Mutating a minibinder against a UBP-type domain

The target, from a UBP-type domain-containing protein: MKQCTHTDALPHPEPDPLSDTCPECLAAGSHPVQLRMCLECGHVGCCDSSPMRHATAHHKESGHPIMRTFEAGETWRWCFVDHVLV

The starting binder, 66 residues long: GPKSIAERWREFKAAIMPRVIALGLQYLVPKVSDVPNLTPDSTEEEYQQRRARVIQMVRDALRALQ

Backbone model:
Amino acid sequence: MKQCTHTDALPHPEPDPLSDTCPECLAAGSHPVQLRMCLECGHVGCCDSSPMRHATAHHKESGHPIMRTFEAGETWRWCFVDHVLV
Amino acid sequence: GPKSIAERWREFKAAIMPRVIALGLQYLVPKVSDVPNLTPDSTEEEYQQRRARVIQMVRDALRALQ
Repeated sequence: MKQCTHTDALPHPEPDPLSDTCPECLAAGSHPVQLRMCLECGHVGCCDSSPMRHATAHHKESGHPIMRTFEAGETWRWCFVDHVLV
Repeated sequence: GPKSIAERWREFKAAIMPRVIALGLQYLVPKVSDVPNLTPDSTEEEYQQRRARVIQMVRDALRALQ
């Protein structure tokens, strides 16, 4: 079984969210379907079922590997590099 | 009081995620989460449609493992 090591360098405690919603969606007049938060820096971005996929774009632009759900009632973290829950 | 449709949907999403993981389909968890939440104005038909969409995602993924 592969184990992801990308959680080793994450800040503790996790960063505060930088916004309540996806700022790139707000600027573009797009509507996020669900929200995700980057665990490196607190960026809040829209999910891959959203038109603009800003959480994935943030990963590609920043290299930050780990996001979590930013939706009430859900608890999971995802590694974009290894494509696994962490 | 009785649970709203929006609450039932969130509970269904939360309940299915450990089952998806147990099936070896953890890559689906973000995709299941992506299915939109319902609102207080949502109907039973909308709930059943979203539930069926998630179940079909799991069935399609299991079929691909054959």

All structures and effects described here come from computation, and none from experiment.

Weaker or stronger than the starting design, our first parent sequence: the binder with D34H?

Result: Predicted to be much weaker. Binder Asp34, on helix 2, forms a salt bridge with target Arg36, rests against Cys47 and hydrogen-bonds to Ser49. The mutant has no reliable placement on the target, plausibly because histidine lacks the negative charge that suits this site.

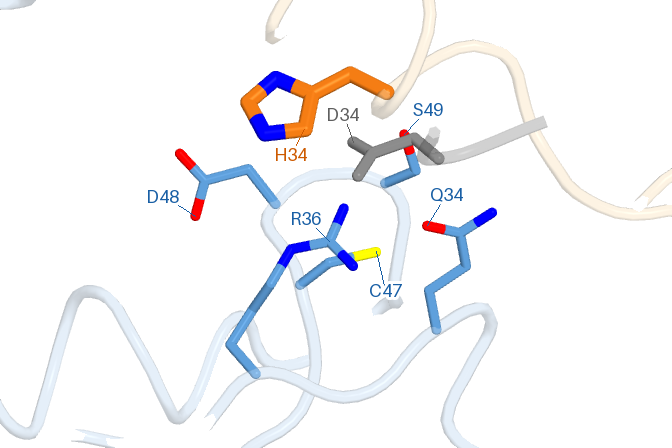
D34H beside target Arg36, Cys47 and Ser49, with the old side chain gray, the new one orange and target residues blue. The close-ups each come from a single predicted structure, whose polar contacts are dashed; the description keeps to bonds found in a majority of the models.

How would you summarise the binding consequence of N37T?

Result: Greatly reduced binding is predicted. Binder Asn37 sits in a loop and only grazes target Gln34 and Glu71, yet with the branched threonine there, no dependable complex emerges. Such light contacts do not explain so large a loss.

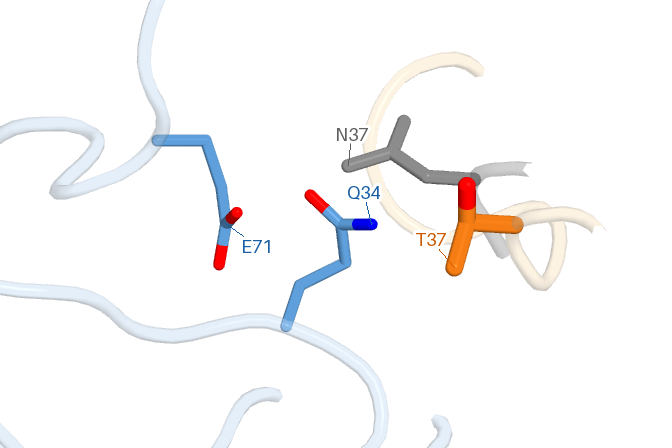
N37T beside target Gln34 and Glu71.

Claim: the K13R mutant is a better binder than the parent sequence. Agree or disagree?

Result: Disagree; it is predicted to bind far worse. Binder Lys13, on helix 1, makes a salt bridge with target Glu74. Arginine keeps the charge, but the binding mode becomes uncertain, which suggests that the size and shape of the charged group also matter.

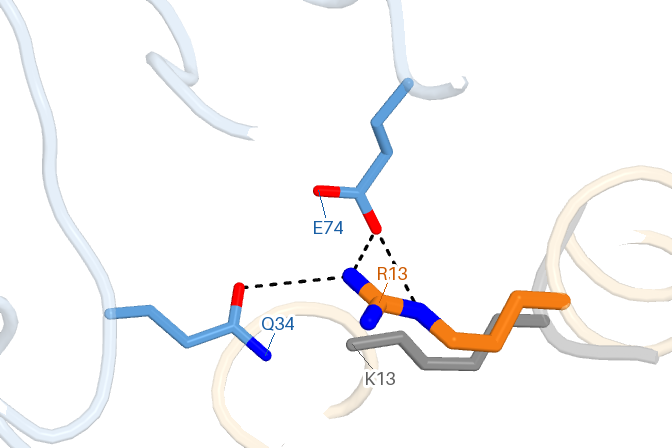
K13R near target Gln34 and Glu74.

Briefly: V29F and binding?

Result: Impairs it severely, by prediction. Binder Val29, on helix 2, makes hydrophobic contact with target Trp76 and Leu85. Phenylalanine is hydrophobic too, but the mutant cannot be placed with confidence. The ring may be too large for the space that valine fills.

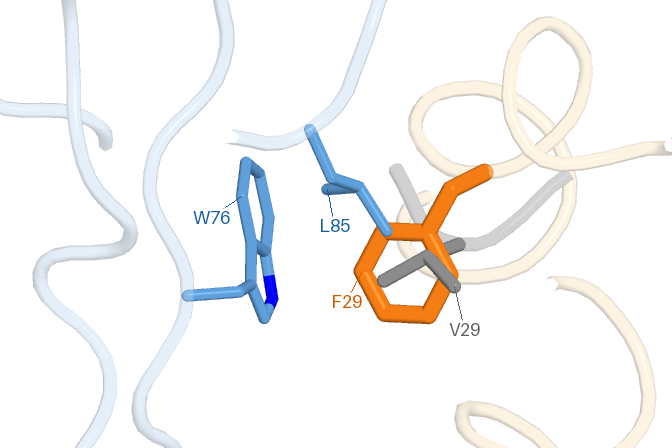
V29F next to target Trp76 and Leu85.

Weaker or stronger: the binder with D34W?

Result: Much weaker as modelled, with no trustworthy bound arrangement. Tryptophan cannot reproduce the salt bridge from binder Asp34 to target Arg36, and it may crowd the target loop from Cys47 to Ser49. Together with D34H, this points to a need for a small, acidic side chain.

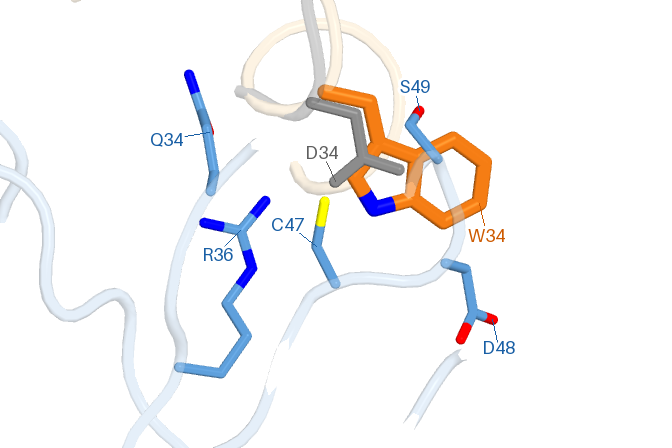
D34W with target Arg36, Cys47, Asp48 and Ser49.

In summary, what does S33Y do to binding?

Result: Enhanced binding is predicted, and this mutant becomes the parent sequence. Binder Ser33, on helix 2, hydrogen-bonds to target Arg36 and Glu74 and touches Trp76. Tyrosine keeps the Trp76 contact and trades those bonds for one from its backbone to target Gln34.

Elsewhere, binder Arg10 now meets target Gly73 and Glu74, and binder Val29 reaches target Trp78. Binder Met17 leaves target Glu74 and Trp76, and binder Ile21 leaves target Leu85. The gain may therefore reflect a resettling of the whole interface.

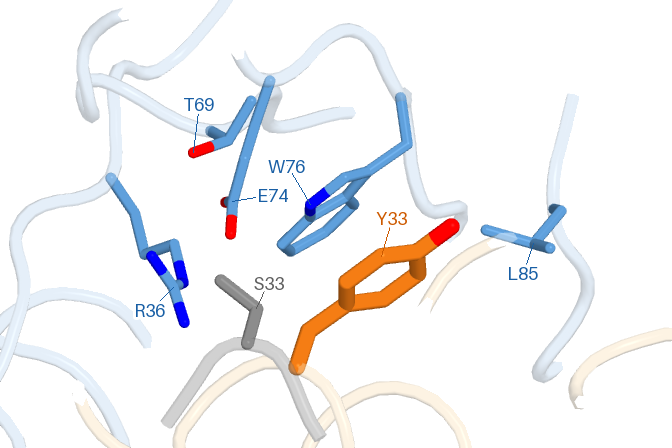
S33Y among target Arg36, Glu74, Trp76 and Leu85.

Claim: the mutant with Y33Q and L65Q binds better than the parent sequence. Agree or disagree?

Result: Agree, it is predicted to bind better, and both mutations are carried forward. Like the tyrosine, binder Gln33 lies against target Trp76 and bonds through its backbone to target Gln34. Binder position 65, on helix 3, has no lasting target contact as leucine or glutamine.

Binder Arg10 gains a hydrogen bond to the backbone of target Ala72, while binder Met17 and Gln26 gain packing against target Trp76 and Val84, respectively. Binder Val29 loses target Trp78, and binder Asp34 loses a hydrogen bond to target Ser49. Because the mutations arrive together, neither can take the credit alone.

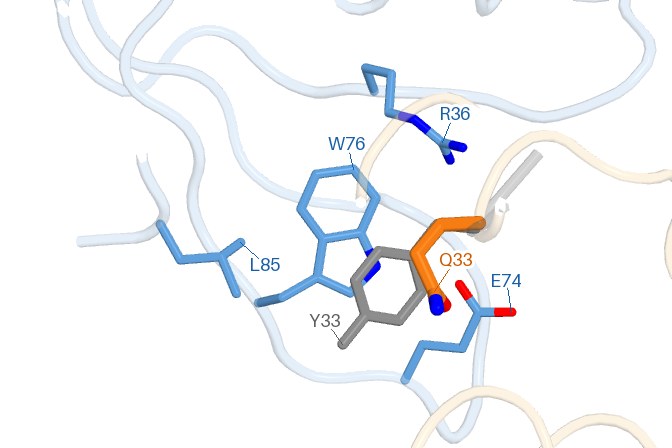
Y33Q among target Arg36, Glu74, Trp76 and Leu85.

Briefly: V35L and binding?

Result: Impairs predicted binding greatly. Binder Val35, in the loop after helix 2, hydrogen-bonds through its backbone to target Gln34. Leucine keeps that bond, and the backbone of binder Gln33 even adds one to target Arg36. The contacts leave this loss unexplained.

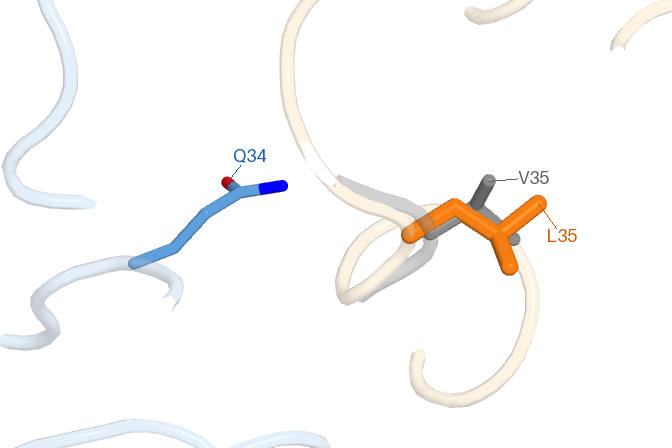
V35L beside target Gln34.

Weaker or stronger: the binder with K13S and Y27E?

Result: Expected to be much weaker, with no well-defined complex. Serine is uncharged and cannot replace the salt bridge from binder Lys13 to target Glu74. Glutamate puts a charge where binder Tyr27, on helix 2, brushes target Trp78 and His83. Either change, or both, could be responsible.

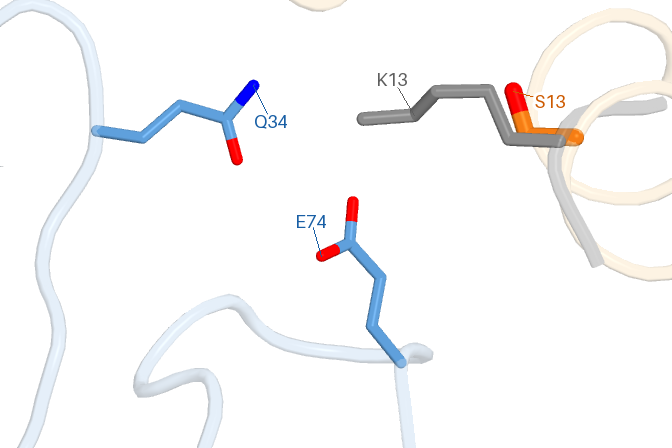
K13S, with the mutant laid onto the parent's pose, near target Gln34 and Glu74.

How would you sum up the effect of Q33R on binding?

Result: Sharply reduced binding is predicted. Binder Gln33 sits against target Trp76 and bonds through its backbone to target Gln34, whereas the arginine mutant finds no convincing fit. A long, positive side chain may be unwelcome so close to target Arg36.

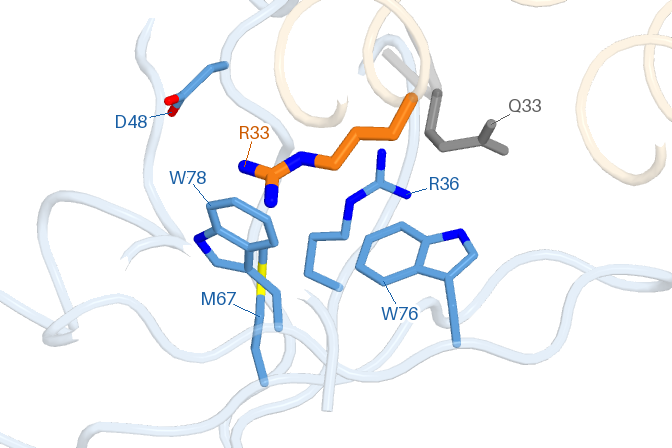
Q33R with target Arg36, Asp48, Trp76 and Trp78.

Claim: the Y27H mutant is a better binder than the parent sequence. Agree or disagree?

Result: Disagree; its computed binding is far worse. Binder Tyr27 has only glancing contact with target Trp78 and His83, but the smaller, more polar histidine ring leaves the binder's placement in doubt. The contacts offer no clear reason.

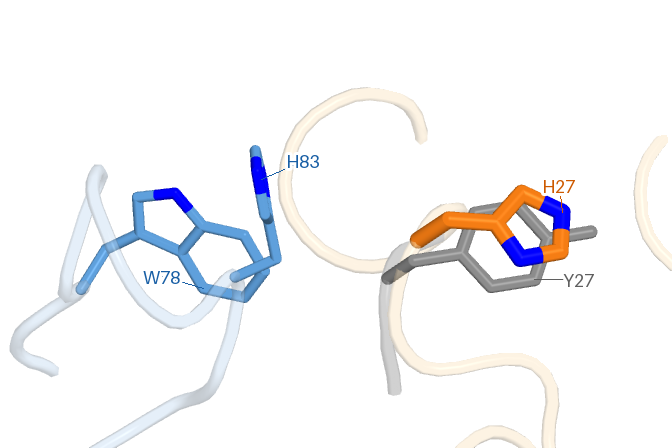
Y27H near target Trp78 and His83.

In brief: P40D and binding?

Result: Improves it, by prediction, so P40D joins the parent sequence. Neither proline nor aspartate at this binder loop position keeps contact with the target, and the only contact change is that binder Arg10 loses its hydrogen bond to the backbone of target Ala72. That does not explain the gain. Removing proline's rigid ring, or adding a charge, may help the loop indirectly.

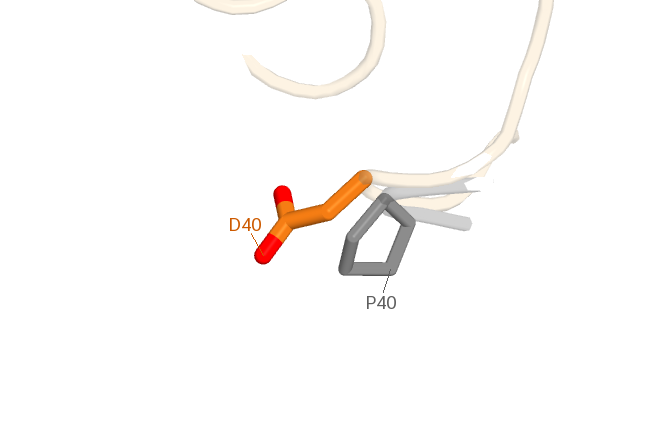
P40D, with no target residue close enough to be drawn.

Weaker or stronger: the binder with Y27I?

Result: Predicted to be far weaker. Isoleucine replaces the aromatic ring near target Trp78 and His83 with a branched hydrocarbon, and no reliable binding mode remains. Hydrophobicity alone seems unable to stand in for binder Tyr27.

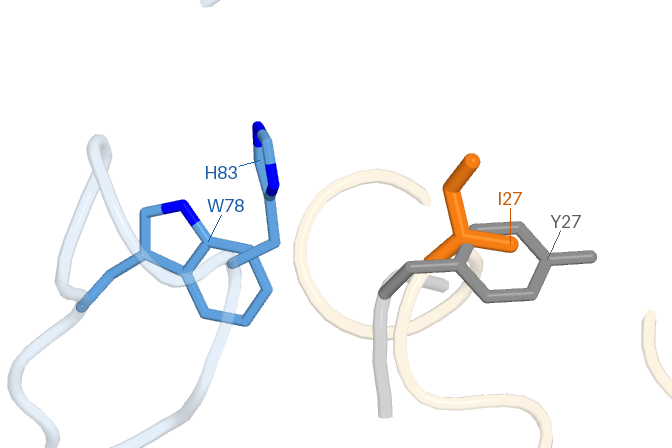
Y27I near target Trp78 and His83.

What, in summary, is the binding consequence of Y27T?

Result: Greatly reduced binding, as modelled. Threonine has no persistent target contact where tyrosine skims Trp78 and His83. Binder Met17 loses target Trp76, and binder Gln26 loses both its packing against target Val84 and its hydrogen bond to the Leu85 backbone. New contacts from binder Val29 to target Trp78 and from binder Asp34 to target Ser49 apparently do not compensate. Tyr27 may help position its neighbours, which would also fit the histidine and isoleucine results.

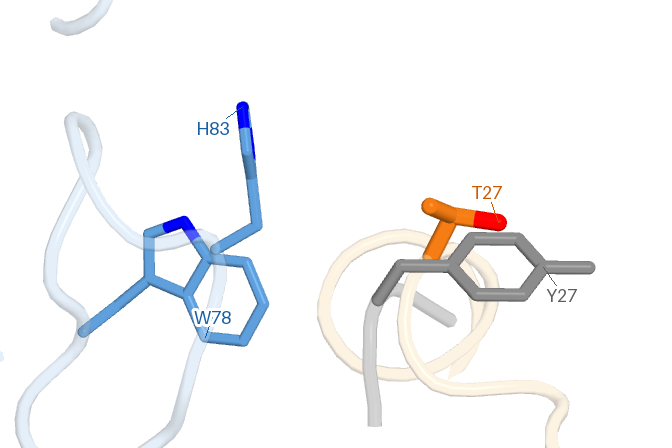
Y27T near target Trp78 and His83.

Claim: the Q33I mutant binds better than the parent sequence. Agree or disagree?

Result: Disagree; it is expected to bind far worse, and its position on the target is uncertain. Isoleucine removes the polar amide of binder Gln33 beside target Trp76 and branches close to the backbone. Serine, tyrosine and glutamine all support a modelled complex, while arginine and isoleucine do not, so the site seems to prefer an uncharged side chain with a polar tip.

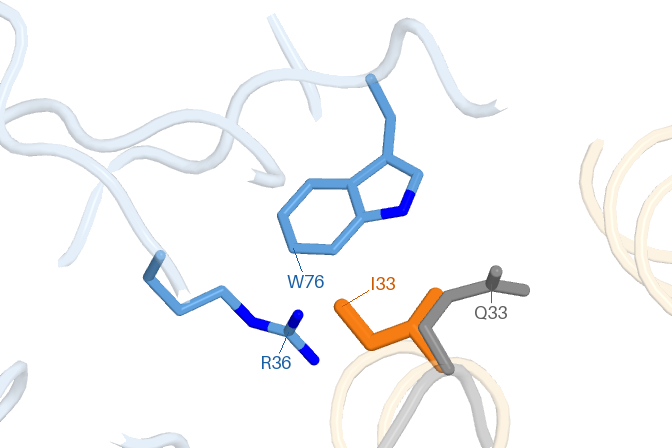
Q33I beside target Arg36 and Trp76.

Briefly: Q33S with Q65L, and binding?

Result: Impairs predicted binding. Both mutations restore starting residues, leaving only P40D. Binder Ser33 still touches target Trp76 and recovers its hydrogen bonds to Arg36 and Glu74, in place of the backbone bond to Gln34. Binder Met17, Gln26 and Val29 gain packing against target Glu74, Leu85 and Trp76, respectively.

However, binder Arg10 loses target Gly73, and binder Asp34 loses hydrogen bonds to target Asp48 and Ser49. These loop contacts may be worth more than the added packing, though the two mutations' effects cannot be separated.

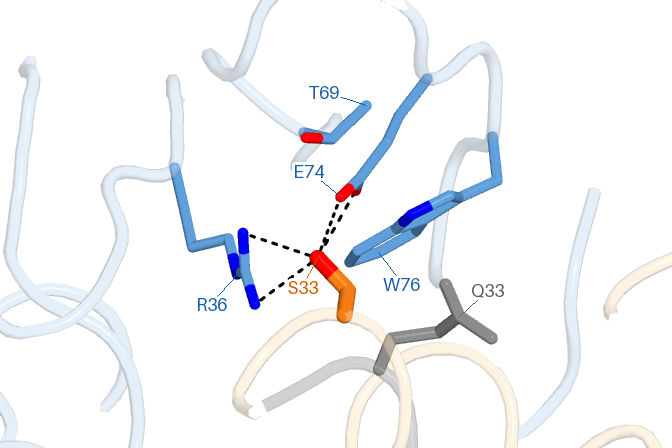
Q33S among target Arg36, Thr69, Glu74 and Trp76.

Weaker or stronger: the binder with M17L and N37D?

Result: Much weaker by prediction, with no dependable bound structure. In the parent sequence, binder Met17 on helix 1 lies against target Trp76 and Leu85, and binder Asn37 now hydrogen-bonds to target Glu74. Leucine may fit less well than flexible methionine, and aspartate may repel Glu74, but neither effect is isolated here.

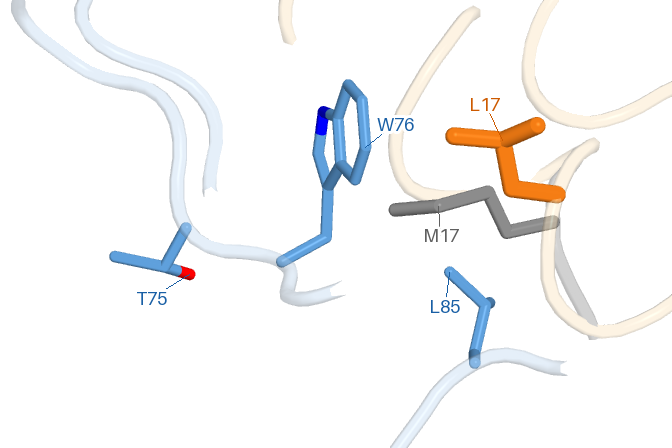
M17L, with the mutant laid onto the parent's pose, near target Thr75, Trp76 and Leu85.

How would you summarise the effect of N37S on binding?

Result: Greatly reduced binding is computed, and the mutant has no clear seat on the target. Serine may be too short to keep the hydrogen bond from binder Asn37 to target Glu74. Threonine also fares badly in a parent without that bond, however, so asparagine may help shape the loop as well.

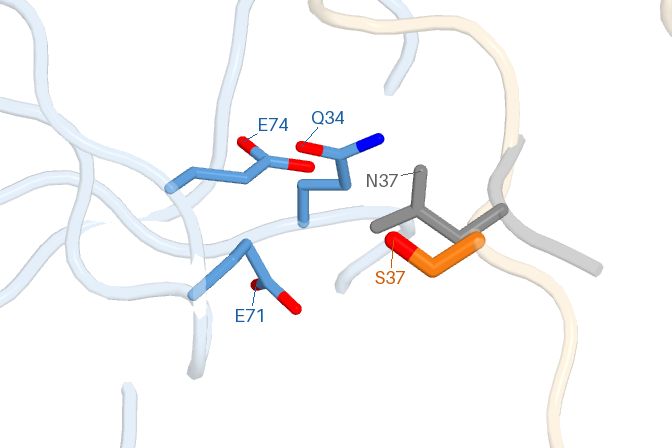
N37S beside target Gln34, Glu71 and Glu74.

Claim: K13R, made in the current parent sequence, gives a better binder. Agree or disagree?

Result: Disagree; it is again predicted to bind far worse. Binder Lys13 still pairs with target Glu74, and arginine again leaves the complex poorly defined. The same outcome in two backgrounds suggests that this salt bridge suits lysine specifically.

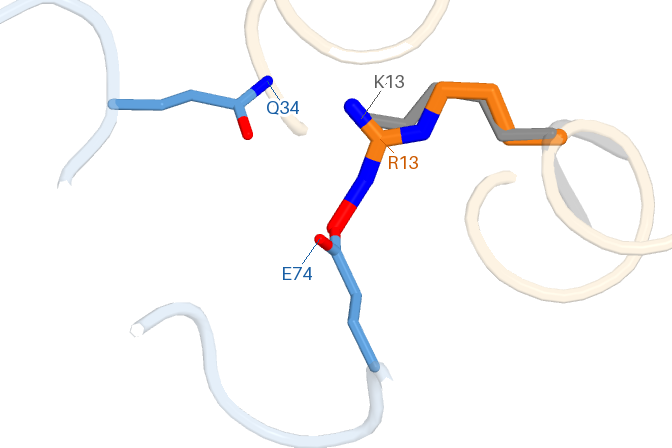
K13R in the current parent sequence, near target Gln34 and Glu74.

The best design overall carries S33Q, P40D and L65Q. It is predicted to bind far better than the starting design, and its interface is modelled with confidence.

Its sequence: GPKSIAERWREFKAAIMPRVIALGLQYLVPKVQDVPNLTDDSTEEEYQQRRARVIQMVRDALRAQQ

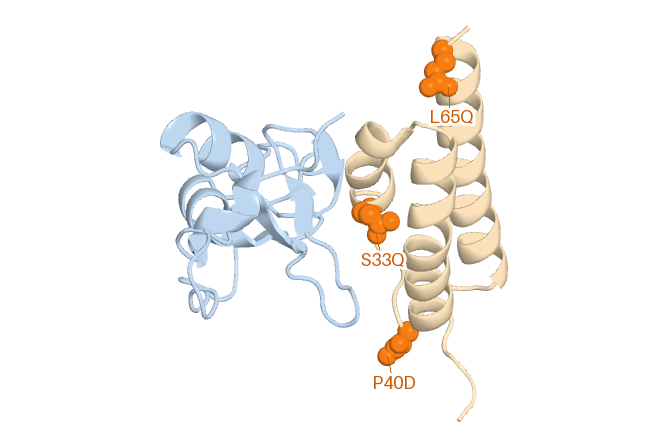
The whole final complex, with the target pale blue, the binder pale orange and the side chains changed by S33Q, P40D and L65Q as orange spheres.

What, then, does this target want from a binder? The predictions favor two salt bridges: a lysine at binder position 13 for target Glu74, and an aspartate at position 34 for target Arg36 and the loop from Cys47 to Ser49. At position 33 they favor an uncharged, polar side chain against target Trp76, with glutamine doing best when accompanied by Gln65. Away from the interface, they prefer aspartate to proline at position 40.

In the favored design, binder Met17, Gln26, Val29 and Pro30 cover the target's hydrophobic patch of Trp76, Trp78, Val84 and Leu85, and binder Arg10 lies along target Gly73 and Glu74. In the binder's loop, Val35, Pro36 and Asn37 meet target Gln34, Val33 and Glu74, respectively.

The predictions argue against rings at binder positions 29 and 34, arginine at 13 or 33, and isoleucine at 33. They also favor keeping Tyr27, Val35 and Asn37, where every replacement tried is costly despite the modest contacts these residues make.